Side-chain replacements in an antibody Fv against a Paenibacillus LytTR-type protein

The target was an HTH LytTR-type domain-containing protein from Paenibacillus: MLSLTVTEDENGAGIQPVSVDDILFLQTNMKALVEVHTREGKYYTVGPLRFWESAFAQGGFQFVRLDRGVLANLEQIKCINTTLKFAYFDYPVTNRTKYCMMSDGRYKAIMEELPADIPRIETILD

The starting antibody Fv was: VH: QVQLVQSGAEVKKPGASVKVSCKGSGYTFTKSYIHWVRQAPGQRLEWIGEIDAKDGETKYNQKFKGRVTLTVDISASTAYMELSSLRSEDTAVYYCARTPRREYYIPKDQIWGQGTLVTVSS VL: DVVMTQSPLSLPVTPGEPASISCRSSQSVVNKFNFTYLNWYLQKPGQSPQLLIYGGARLASGVPDRFSGSGSGTDFTLKISRVEAEDVGVYYCMQNLELPWTFGQGTKVEIK

Modelled complex:
Amino acid sequence: MLSLTVTEDENGAGIQPVSVDDILFLQTNMKALVEVHTREGKYYTVGPLRFWESAFAQGGFQFVRLDRGVLANLEQIKCINTTLKFAYFDYPVTNRTKYCMMSDGRYKAIMEELPADIPRIETILD
Amino acid sequence: QVQLVQSGAEVKKPGASVKVSCKGSGYTFTKSYIHWVRQAPGQRLEWIGEIDAKDGETKYNQKFKGRVTLTVDISASTAYMELSSLRSEDTAVYYCARTPRREYYIPKDQIWGQGTLVTVSS
Amino acid sequence: DVVMTQSPLSLPVTPGEPASISCRSSQSVVNKFNFTYLNWYLQKPGQSPQLLIYGGARLASGVPDRFSGSGSGTDFTLKISRVEAEDVGVYYCMQNLELPWTFGQGTKVEIK
């Protein structure tokens, strides 16, 4: 089991391991930290996102860049909104479901990799 | 307790056909690809083809072009491999293997049947 | 078809000692997202193949951590840190990036 060391807040409290299998996505923030998102919460680590992208690839994990600031675990994507180009990490989708936006270029490439059984939903714009 | 159980050993003459069954249990059958792989005595494993258990779509190794037919019976949770125009070099153990239909999932959920010996001799 | 080449083909070992098996592919088994489609199987005598390592480096369920995989692109290695008697059998690498699946020749690991 591979894990990475995170903190519970941006100031370093609550140092603990998080299993890579539990990671939904990594996201850079305004304070030059990397947010580590799981179903249990949001944690913090350091380093450029490309470091983690390379490390996870070497570990045999399937993480993919959704845009410049987001590295998502493809195996954790459970639903796609085809109108908004959102990747949801749970299904059915609720107002508490974690999600990431995808850039237009990444959306097209990622849709080629997703299993056919992953639900595709639309948002009707009024 | 995911399980694939294959039909028993077969002895065939050259030119005949054989149909091997692979019955699955402990998982949703239609959320699967079923792969067929064989191993001749002392040889490496060789992929024959795959079938999508949901819609019956198939892909075949060109080596077996025109001789292999993969089918499923969803109501029986069973996949079948039929190999025709048998030759002595088709003597092998034939395996089925299940891979979940989720394309980005790595084969850690892959389960193999116990194997079926097919002997082709005159 | 992607050709998979293993070395050595025969590997006699003493229990408690390490073992290492090499696999080379004729083309990259890493896709455009850097996902690795290289897997390792063990076929114990009289049994069907059993998955050990997937994605180049990830342990399959129930596989002890004395097994490890590494490598990238076309060159991959399976290591056993301390061989046990139950580790005997034939080890195969396999790529599933492209169809058909293709397997290496096998490496027979046996106790001396």
């Amino acid at each position: 089991m591979l894990s990475l060391t995170v903190t519970e807040d941006e100031n370093g409290a609550g140092i603990q391991p998080v299993s890579v299998d539990d990671i939904l996505f990594l996201q850079t923030n305004m304070k030059a930290l990397v947010e580590v998102h799981t179903r249990e919460g949001k944690y913090y680590t350091v380093g450029p996102l490309r470091f983690w992208e390379s490390a996870f690839a070497q570990g045999g994990f399937q993480f993919v860049r959704l845009d410049r600031g987001v590295l998502a675990n493809l195996e954790q994507i459970k639903c796609i909104n085809t109108t908004l180009k959102f990747a949801y990490f749970d299904y059915p989708v609720t107002n508490r479901t974690k999600y990431c936006m995808m850039s237009d270029g990444r959306y097209k490439a990622i849709m080629e990799e997703l299993p056919a059984d992953i639900p595709r939903i639309e948002t009707i714009l009024d | 307790q995911v399980q694939l159980v294959q039909s028993g050993a077969e002895v065939k003459k050259p030119g005949a056909s054989v149909k091997v069954s692979c019955k699955g249990s402990g998982y949703t059958f239609t959320k699967s690809y079923i792969h067929w792989v064989r191993q001749a005595p002392g040889q490496r494993l060789e992929w024959i083809g795959e079938i999508d258990a949901k819609d019956g779509e198939t892909k075949y190794n060109q080596k077996f072009k025109g001789r292999v037919t993969l089918t499923v019976d969803i109501s029986a949770s069973t996949a079948y491999m039929e190999l025709s125009s048998l030759r002595s070099e088709d003597t092998a153990v034939y395996y089925c293997a299940r891979t979940p239909r989720r394309e980005y999932y790595i084969p850690k959920d892959q389960i193999w049947g116990q194997g079926t010996l097919v002997t082709v001799s005159s | 078809d992607v050709v998979m080449t293993q070395s050595p083909l025969s590997l006699p070992v003493t229990p408690g000692e390490p073992a290492s098996i090499s696999c080379r592919s004729s083309q990259s088994v890493v896709n455009k997202f850097n996902f690795t489609y290289l897997n390792w199987y063990l076929q114990k005598p009289g049994q069907s193949p059993q998955l050990l390592i997937y994605g180049g480096a990830r342990l399959a369920s129930g596989v002890p951590d004395r097994f490890s995989g590494s490598g990238s692109g076309t060159d991959f290695t399976l290591k056993i840190s301390r061989v046990e008697a139950e580790d005997v059998g034939v080890y195969y690498c396999m790529q599933n990036l492209e169809l058909p699946w293709t397997f290496g020749q096998g490496t027979k690991v046996e106790i001396k």

All structures and binding effects described here were predicted by computation, and none was measured.

Trial 1 was L:F35->N (H: and L: mark the binder's heavy and light chains, target residues have no prefix, and numbering is sequential along each chain). The variant was predicted to associate less readily than the reference, meaning the best design so far. The CDR-L1 phenylalanine had rested against Q62, F63 and L74, whereas the asparagine variant could not be placed reliably on the target. A small amide was probably poor cover for this partly hydrophobic patch.

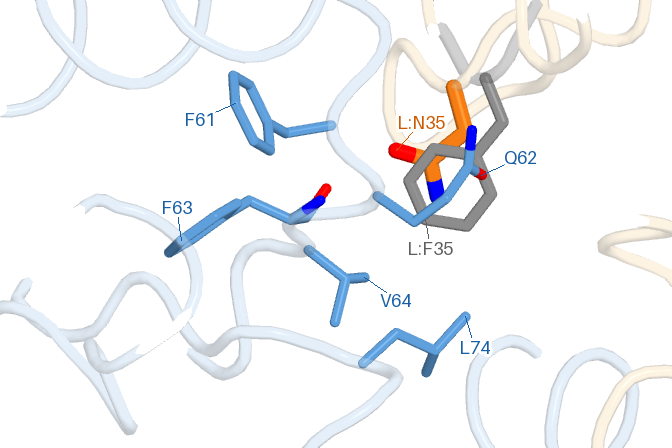
L:F35->N, with the old side chain gray, the new one orange, and target residues including Q62, F63 and L74 blue. Dashes in these pictures mark polar contacts in a single prediction; some don't hold up in repeat predictions, and the text doesn't count them.

Trial 2 made L:F33->L, and predicted binding went up, so this became the reference. Phenylalanine had contacted V64, A109 and E113, and leucine still reached V64 and E113. No new contact explained the gain, though the smaller hydrophobic group may have fitted more comfortably between strand and helix.

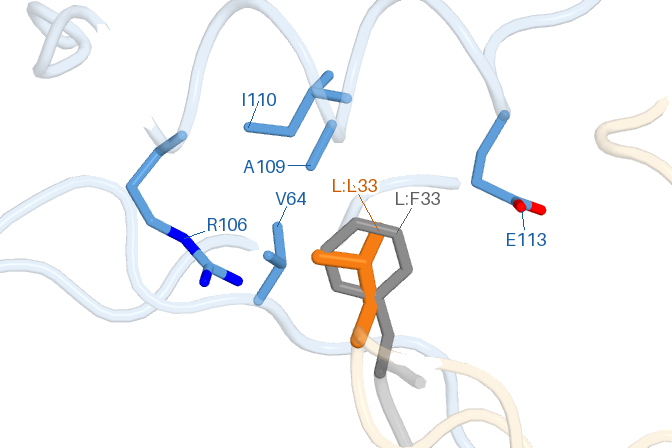
L:F33->L near V64, A109 and E113.

In trial 3, the binder carrying H:E103->Y + H:Y105->W + L:Y37->R outperformed the reference in predicted binding and took its place. L:Y37 had only grazed Q62 and E113, but arginine hydrogen-bonded to the former and formed a salt bridge with the latter. In CDR-H3, H:Y103 gave up the glutamate's faint contact with P115, H:W105 began to brush E113 and P115, and neighbouring H:Y104 came away from L74 and P115. The new charge pair was a plausible contributor, but no replacement was tested alone.

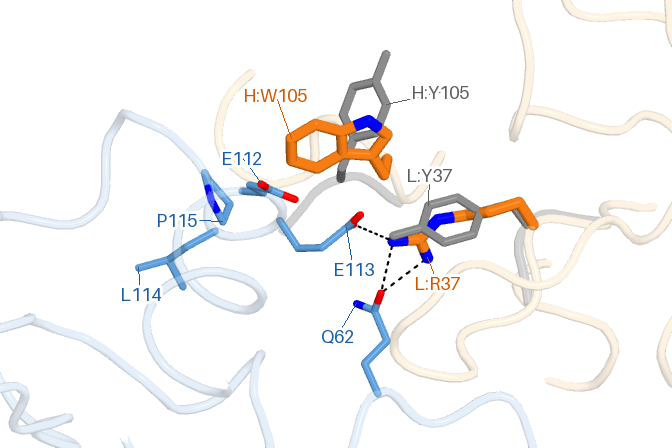
H:Y105->W and L:Y37->R with Q62, E113 and P115.

Trial 4 assessed H:D55->Q, which was modelled to bind about as strongly as the reference and was not kept. Neither side chain held a lasting contact from this CDR-H2 position, so its charge apparently mattered little. Elsewhere, H:W105 settled against P115 without evident benefit.

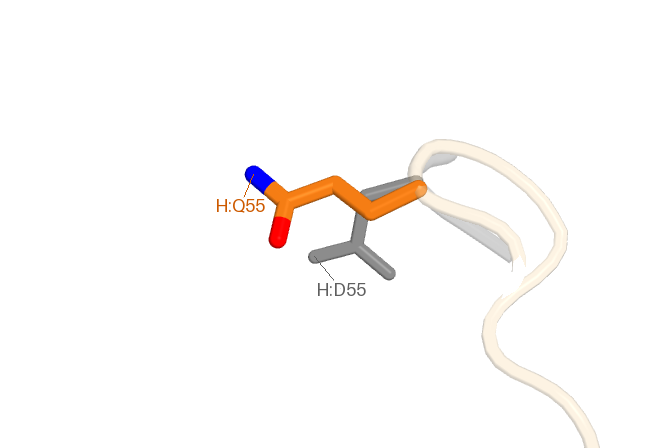
H:D55->Q, with the old binder laid onto the new pose and no target residue close enough to draw.

What L:R58->G produced in trial 5 was far weaker predicted binding. This CDR-L2 arginine had formed salt bridges with D21 and E75, hydrogen-bonded to the G60 backbone and lain along G60 and F61. Glycine merely skimmed G59 and G60. A new H:K108 salt bridge to E75 and an H:R101 contact with D117 did not compensate, suggesting that the arginine was a major anchor.

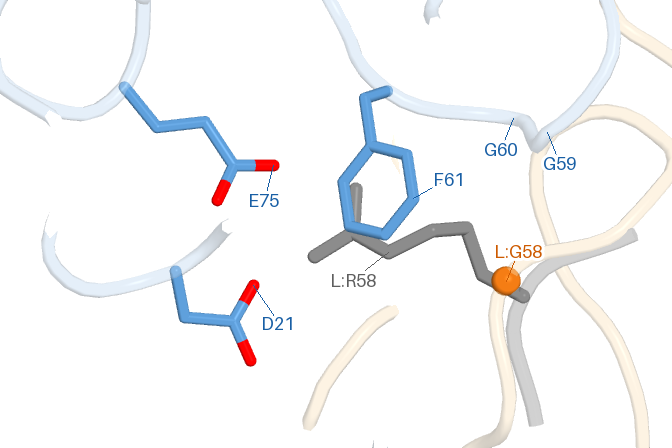
L:R58->G among D21, G60, F61 and E75.

With H:I106->N in trial 6, computed binding held roughly steady, and the reference stood. Isoleucine had no stable target contact, and asparagine came only marginally within reach of Q62 and E75. L:R58 meanwhile lost its hydrogen bond to the G60 backbone, so small gains and losses may have cancelled.

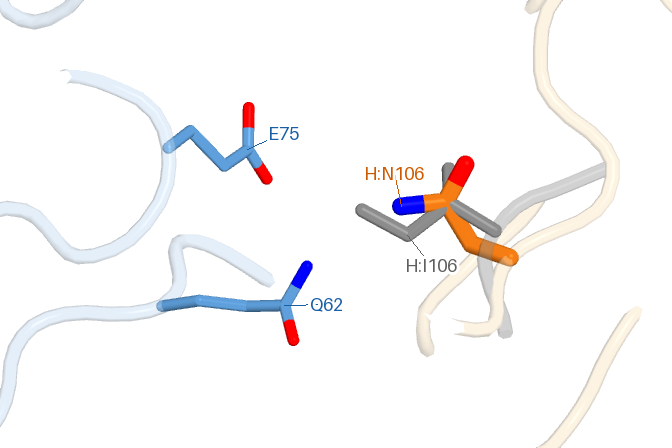
H:I106->N beside Q62 and E75.

The L:N34->R variant of trial 7 was predicted to associate about as readily as the reference and was not carried forward. Asparagine had lightly touched A57, while arginine leaned on it and hydrogen-bonded to S54. H:W105 also closed onto P115. The cost of ordering and desolvating a long, charged side chain may have offset these additions.

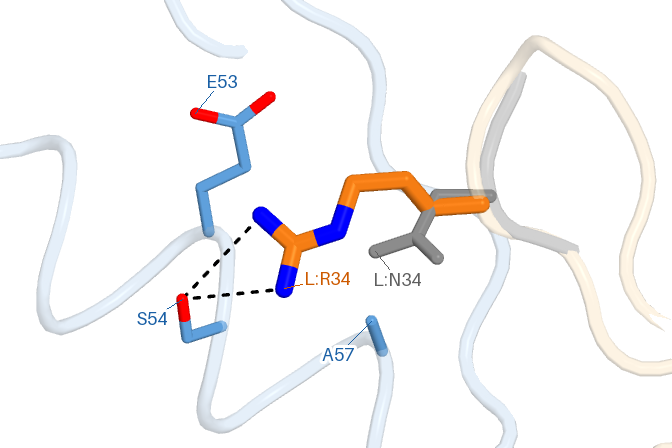
L:N34->R with E53, S54 and A57.

Trial 8 made L:R58->S, and predicted binding went down sharply. The arginine's links to D21, E75, G60 and F61 gave way to a complex with no dependable geometry. Serine can hydrogen-bond, but like glycine it lacks the reach and positive charge that this acidic site seemed to require.

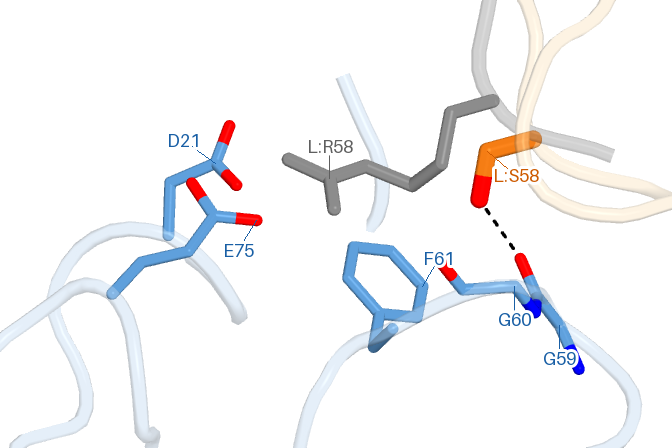
L:R58->S with D21, G60, F61 and E75.

In trial 9, the binder carrying L:A57->Q underperformed the reference in modelled binding. Glutamine kept alanine's contact with G59 and added a hydrogen bond to the Q58 backbone, while H:W105 gained contact with P115. These contacts did not explain the loss, and alanine stayed.

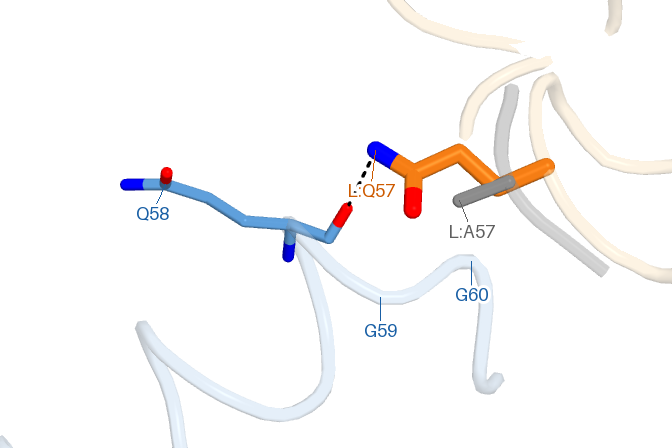
L:A57->Q next to Q58, G59 and G60.

Trial 10 assessed H:R102->N + L:G56->F + L:A57->R, which was predicted to bind more strongly and became the reference. H:R102 had only brushed P115, whereas asparagine sat against it and hydrogen-bonded to the backbone of E112, E113 and L114, a job well suited to a short amide. Nearby, H:P100 met P115, and H:R101 exchanged its D117 salt bridge for contact with A116, including a hydrogen bond between their backbones.

In the light chain, L:F56 covered Q58 and G60, where glycine had made no lasting contact. L:R57 kept the G59 contact and bonded to the Q58 backbone, while L:L33 lost a contact with A109. Glutamine at L:57 had made the same contacts as arginine with a poorer prediction, so that bond alone was an unconvincing explanation. The gain could be credited only to the set.

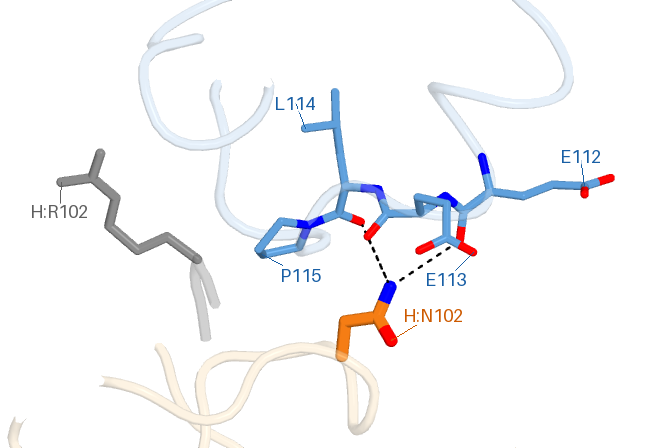
H:R102->N with E112, E113, L114 and P115, the old binder laid onto the new pose.

What H:Y103->R produced in trial 11 was tighter predicted binding, and it joined the reference. Neither residue steadily touched the target, although adjacent H:N102 now nestled against L114. Arginine may have influenced the loop's shape or complemented this acidic stretch of the target from a distance, but no direct contact established either explanation.

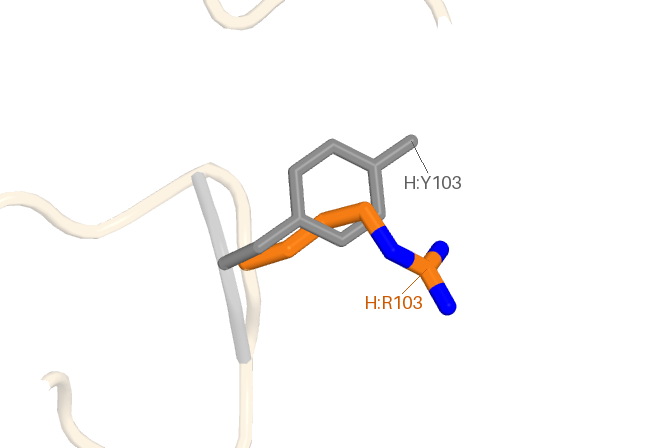
H:Y103->R, with no target residue near enough to draw.

With L:K32->S in trial 12, expected binding stayed about level, and lysine was retained. It had formed a salt bridge with E112 in the starting design, but by now had no persistent target contact. Serine made none either, so there was apparently little to lose.

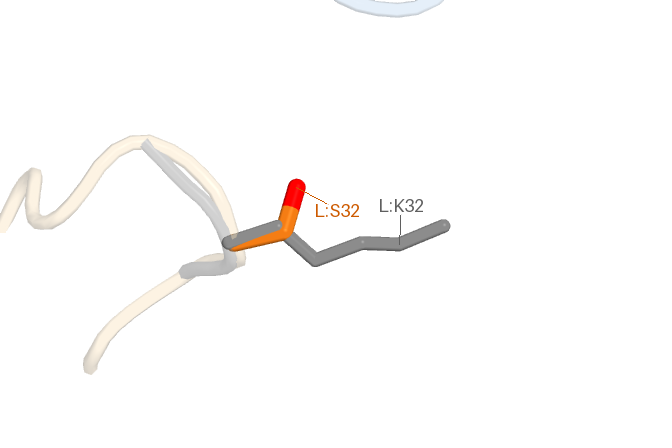
L:K32->S, with no target residue in drawing range.

The L:N31->F + L:F35->Q + L:R57->P variant of trial 13 was predicted to associate far less readily than the reference. Previously, L:N31 had hydrogen-bonded to E113, L:F35 had covered Q62, F63 and L74, and L:R57 had engaged Q58 and G59. No trustworthy bound arrangement emerged afterwards. Losing the L:F35 ring echoed trial 1, and proline may have distorted CDR-L2, but the effects could not be separated.

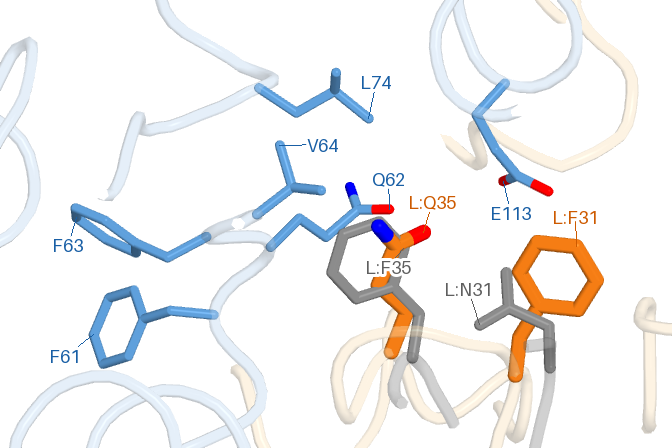
L:F35->Q and L:N31->F with Q62, F63, L74 and E113, the variant laid onto the earlier design's pose.

Trial 14 made H:I106->S, and computed binding went down. Neither side chain held the target directly, yet H:K31 lost contact with D117, H:P100 with P115, and H:R101 no longer pressed against A116. Since asparagine had been tolerated in an earlier reference, polarity alone was an unlikely cause. Serine may have been too small to support the loop as it now lay.

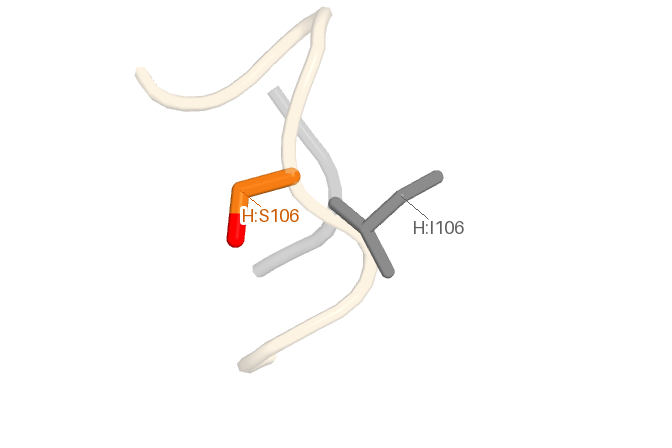
H:I106->S, with no target residue close enough to appear.

In trial 15, the binder carrying L:N31->T fell short of the reference in predicted binding. Asparagine's hydrogen bond to E113 disappeared, and threonine found no stable contact in its place. Although also polar, its shorter, branched side chain probably could not put a donor in the same spot.

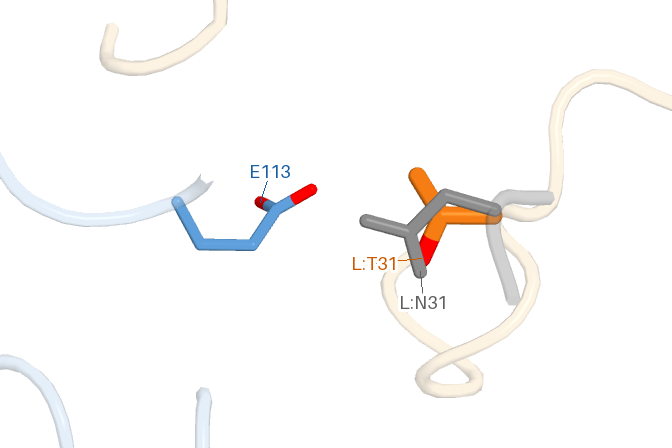
L:N31->T beside E113.

Trial 16 assessed H:R101->D, which was modelled to bind far less strongly than the reference. Arginine had lain against A116 with their backbones hydrogen-bonded. Aspartate only grazed P115 and D117, and H:P100 lost its hold on P115. A backbone bond needs no particular side chain in principle, so a plausible reading was that repulsion from D117 displaced the loop.

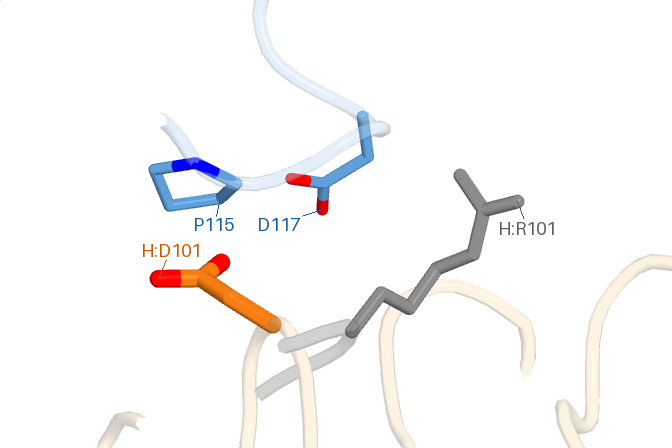
H:R101->D with P115 and D117, the old binder laid onto the new pose.

The best design overall was the reference from trial 11, predicted to bind far better than the start and with a confidently modelled interface. Relative to the start, it carried H:R102->N + H:E103->R + H:Y105->W + L:F33->L + L:Y37->R + L:G56->F + L:A57->R.

Its sequence was: VH: QVQLVQSGAEVKKPGASVKVSCKGSGYTFTKSYIHWVRQAPGQRLEWIGEIDAKDGETKYNQKFKGRVTLTVDISASTAYMELSSLRSEDTAVYYCARTPRNRYWIPKDQIWGQGTLVTVSS VL: DVVMTQSPLSLPVTPGEPASISCRSSQSVVNKLNFTRLNWYLQKPGQSPQLLIYGFRRLASGVPDRFSGSGSGTDFTLKISRVEAEDVGVYYCMQNLELPWTFGQGTKVEIK

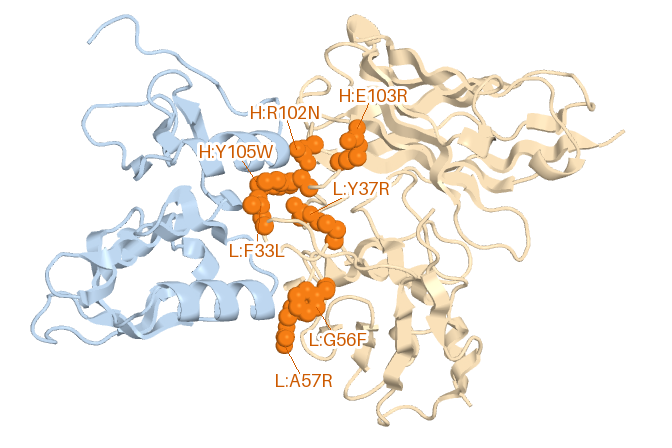
The whole final complex, with the target pale blue, the binder pale orange and the side chains that differ from the start as orange spheres.

On the light chain, the predictions favored arginine at L:58 to reach D21 and E75, phenylalanine at L:35 over Q62, F63 and L74, asparagine at L:31 for E113, and leucine over phenylalanine at L:33 beside V64. Arginine at L:37 facing Q62 and E113, and L:F56 and L:R57 along Q58 to G60, were supported only as parts of combinations.

On the heavy chain, they favored a CDR-H3 that followed the target backbone from E112 to A116, with H:R101 against A116 and arginine at H:103 despite its lack of direct contact. The short amide of H:N102 bonded to that backbone, and the large ring of H:W105 ended up against L74, E75 and P115, though both arrived in combinations. The replacements to avoid for predicted binding were small residues at L:58, polar ones at L:35, threonine at L:31, glutamine at L:57, serine at H:106, and an acidic side chain at H:101 next to D117.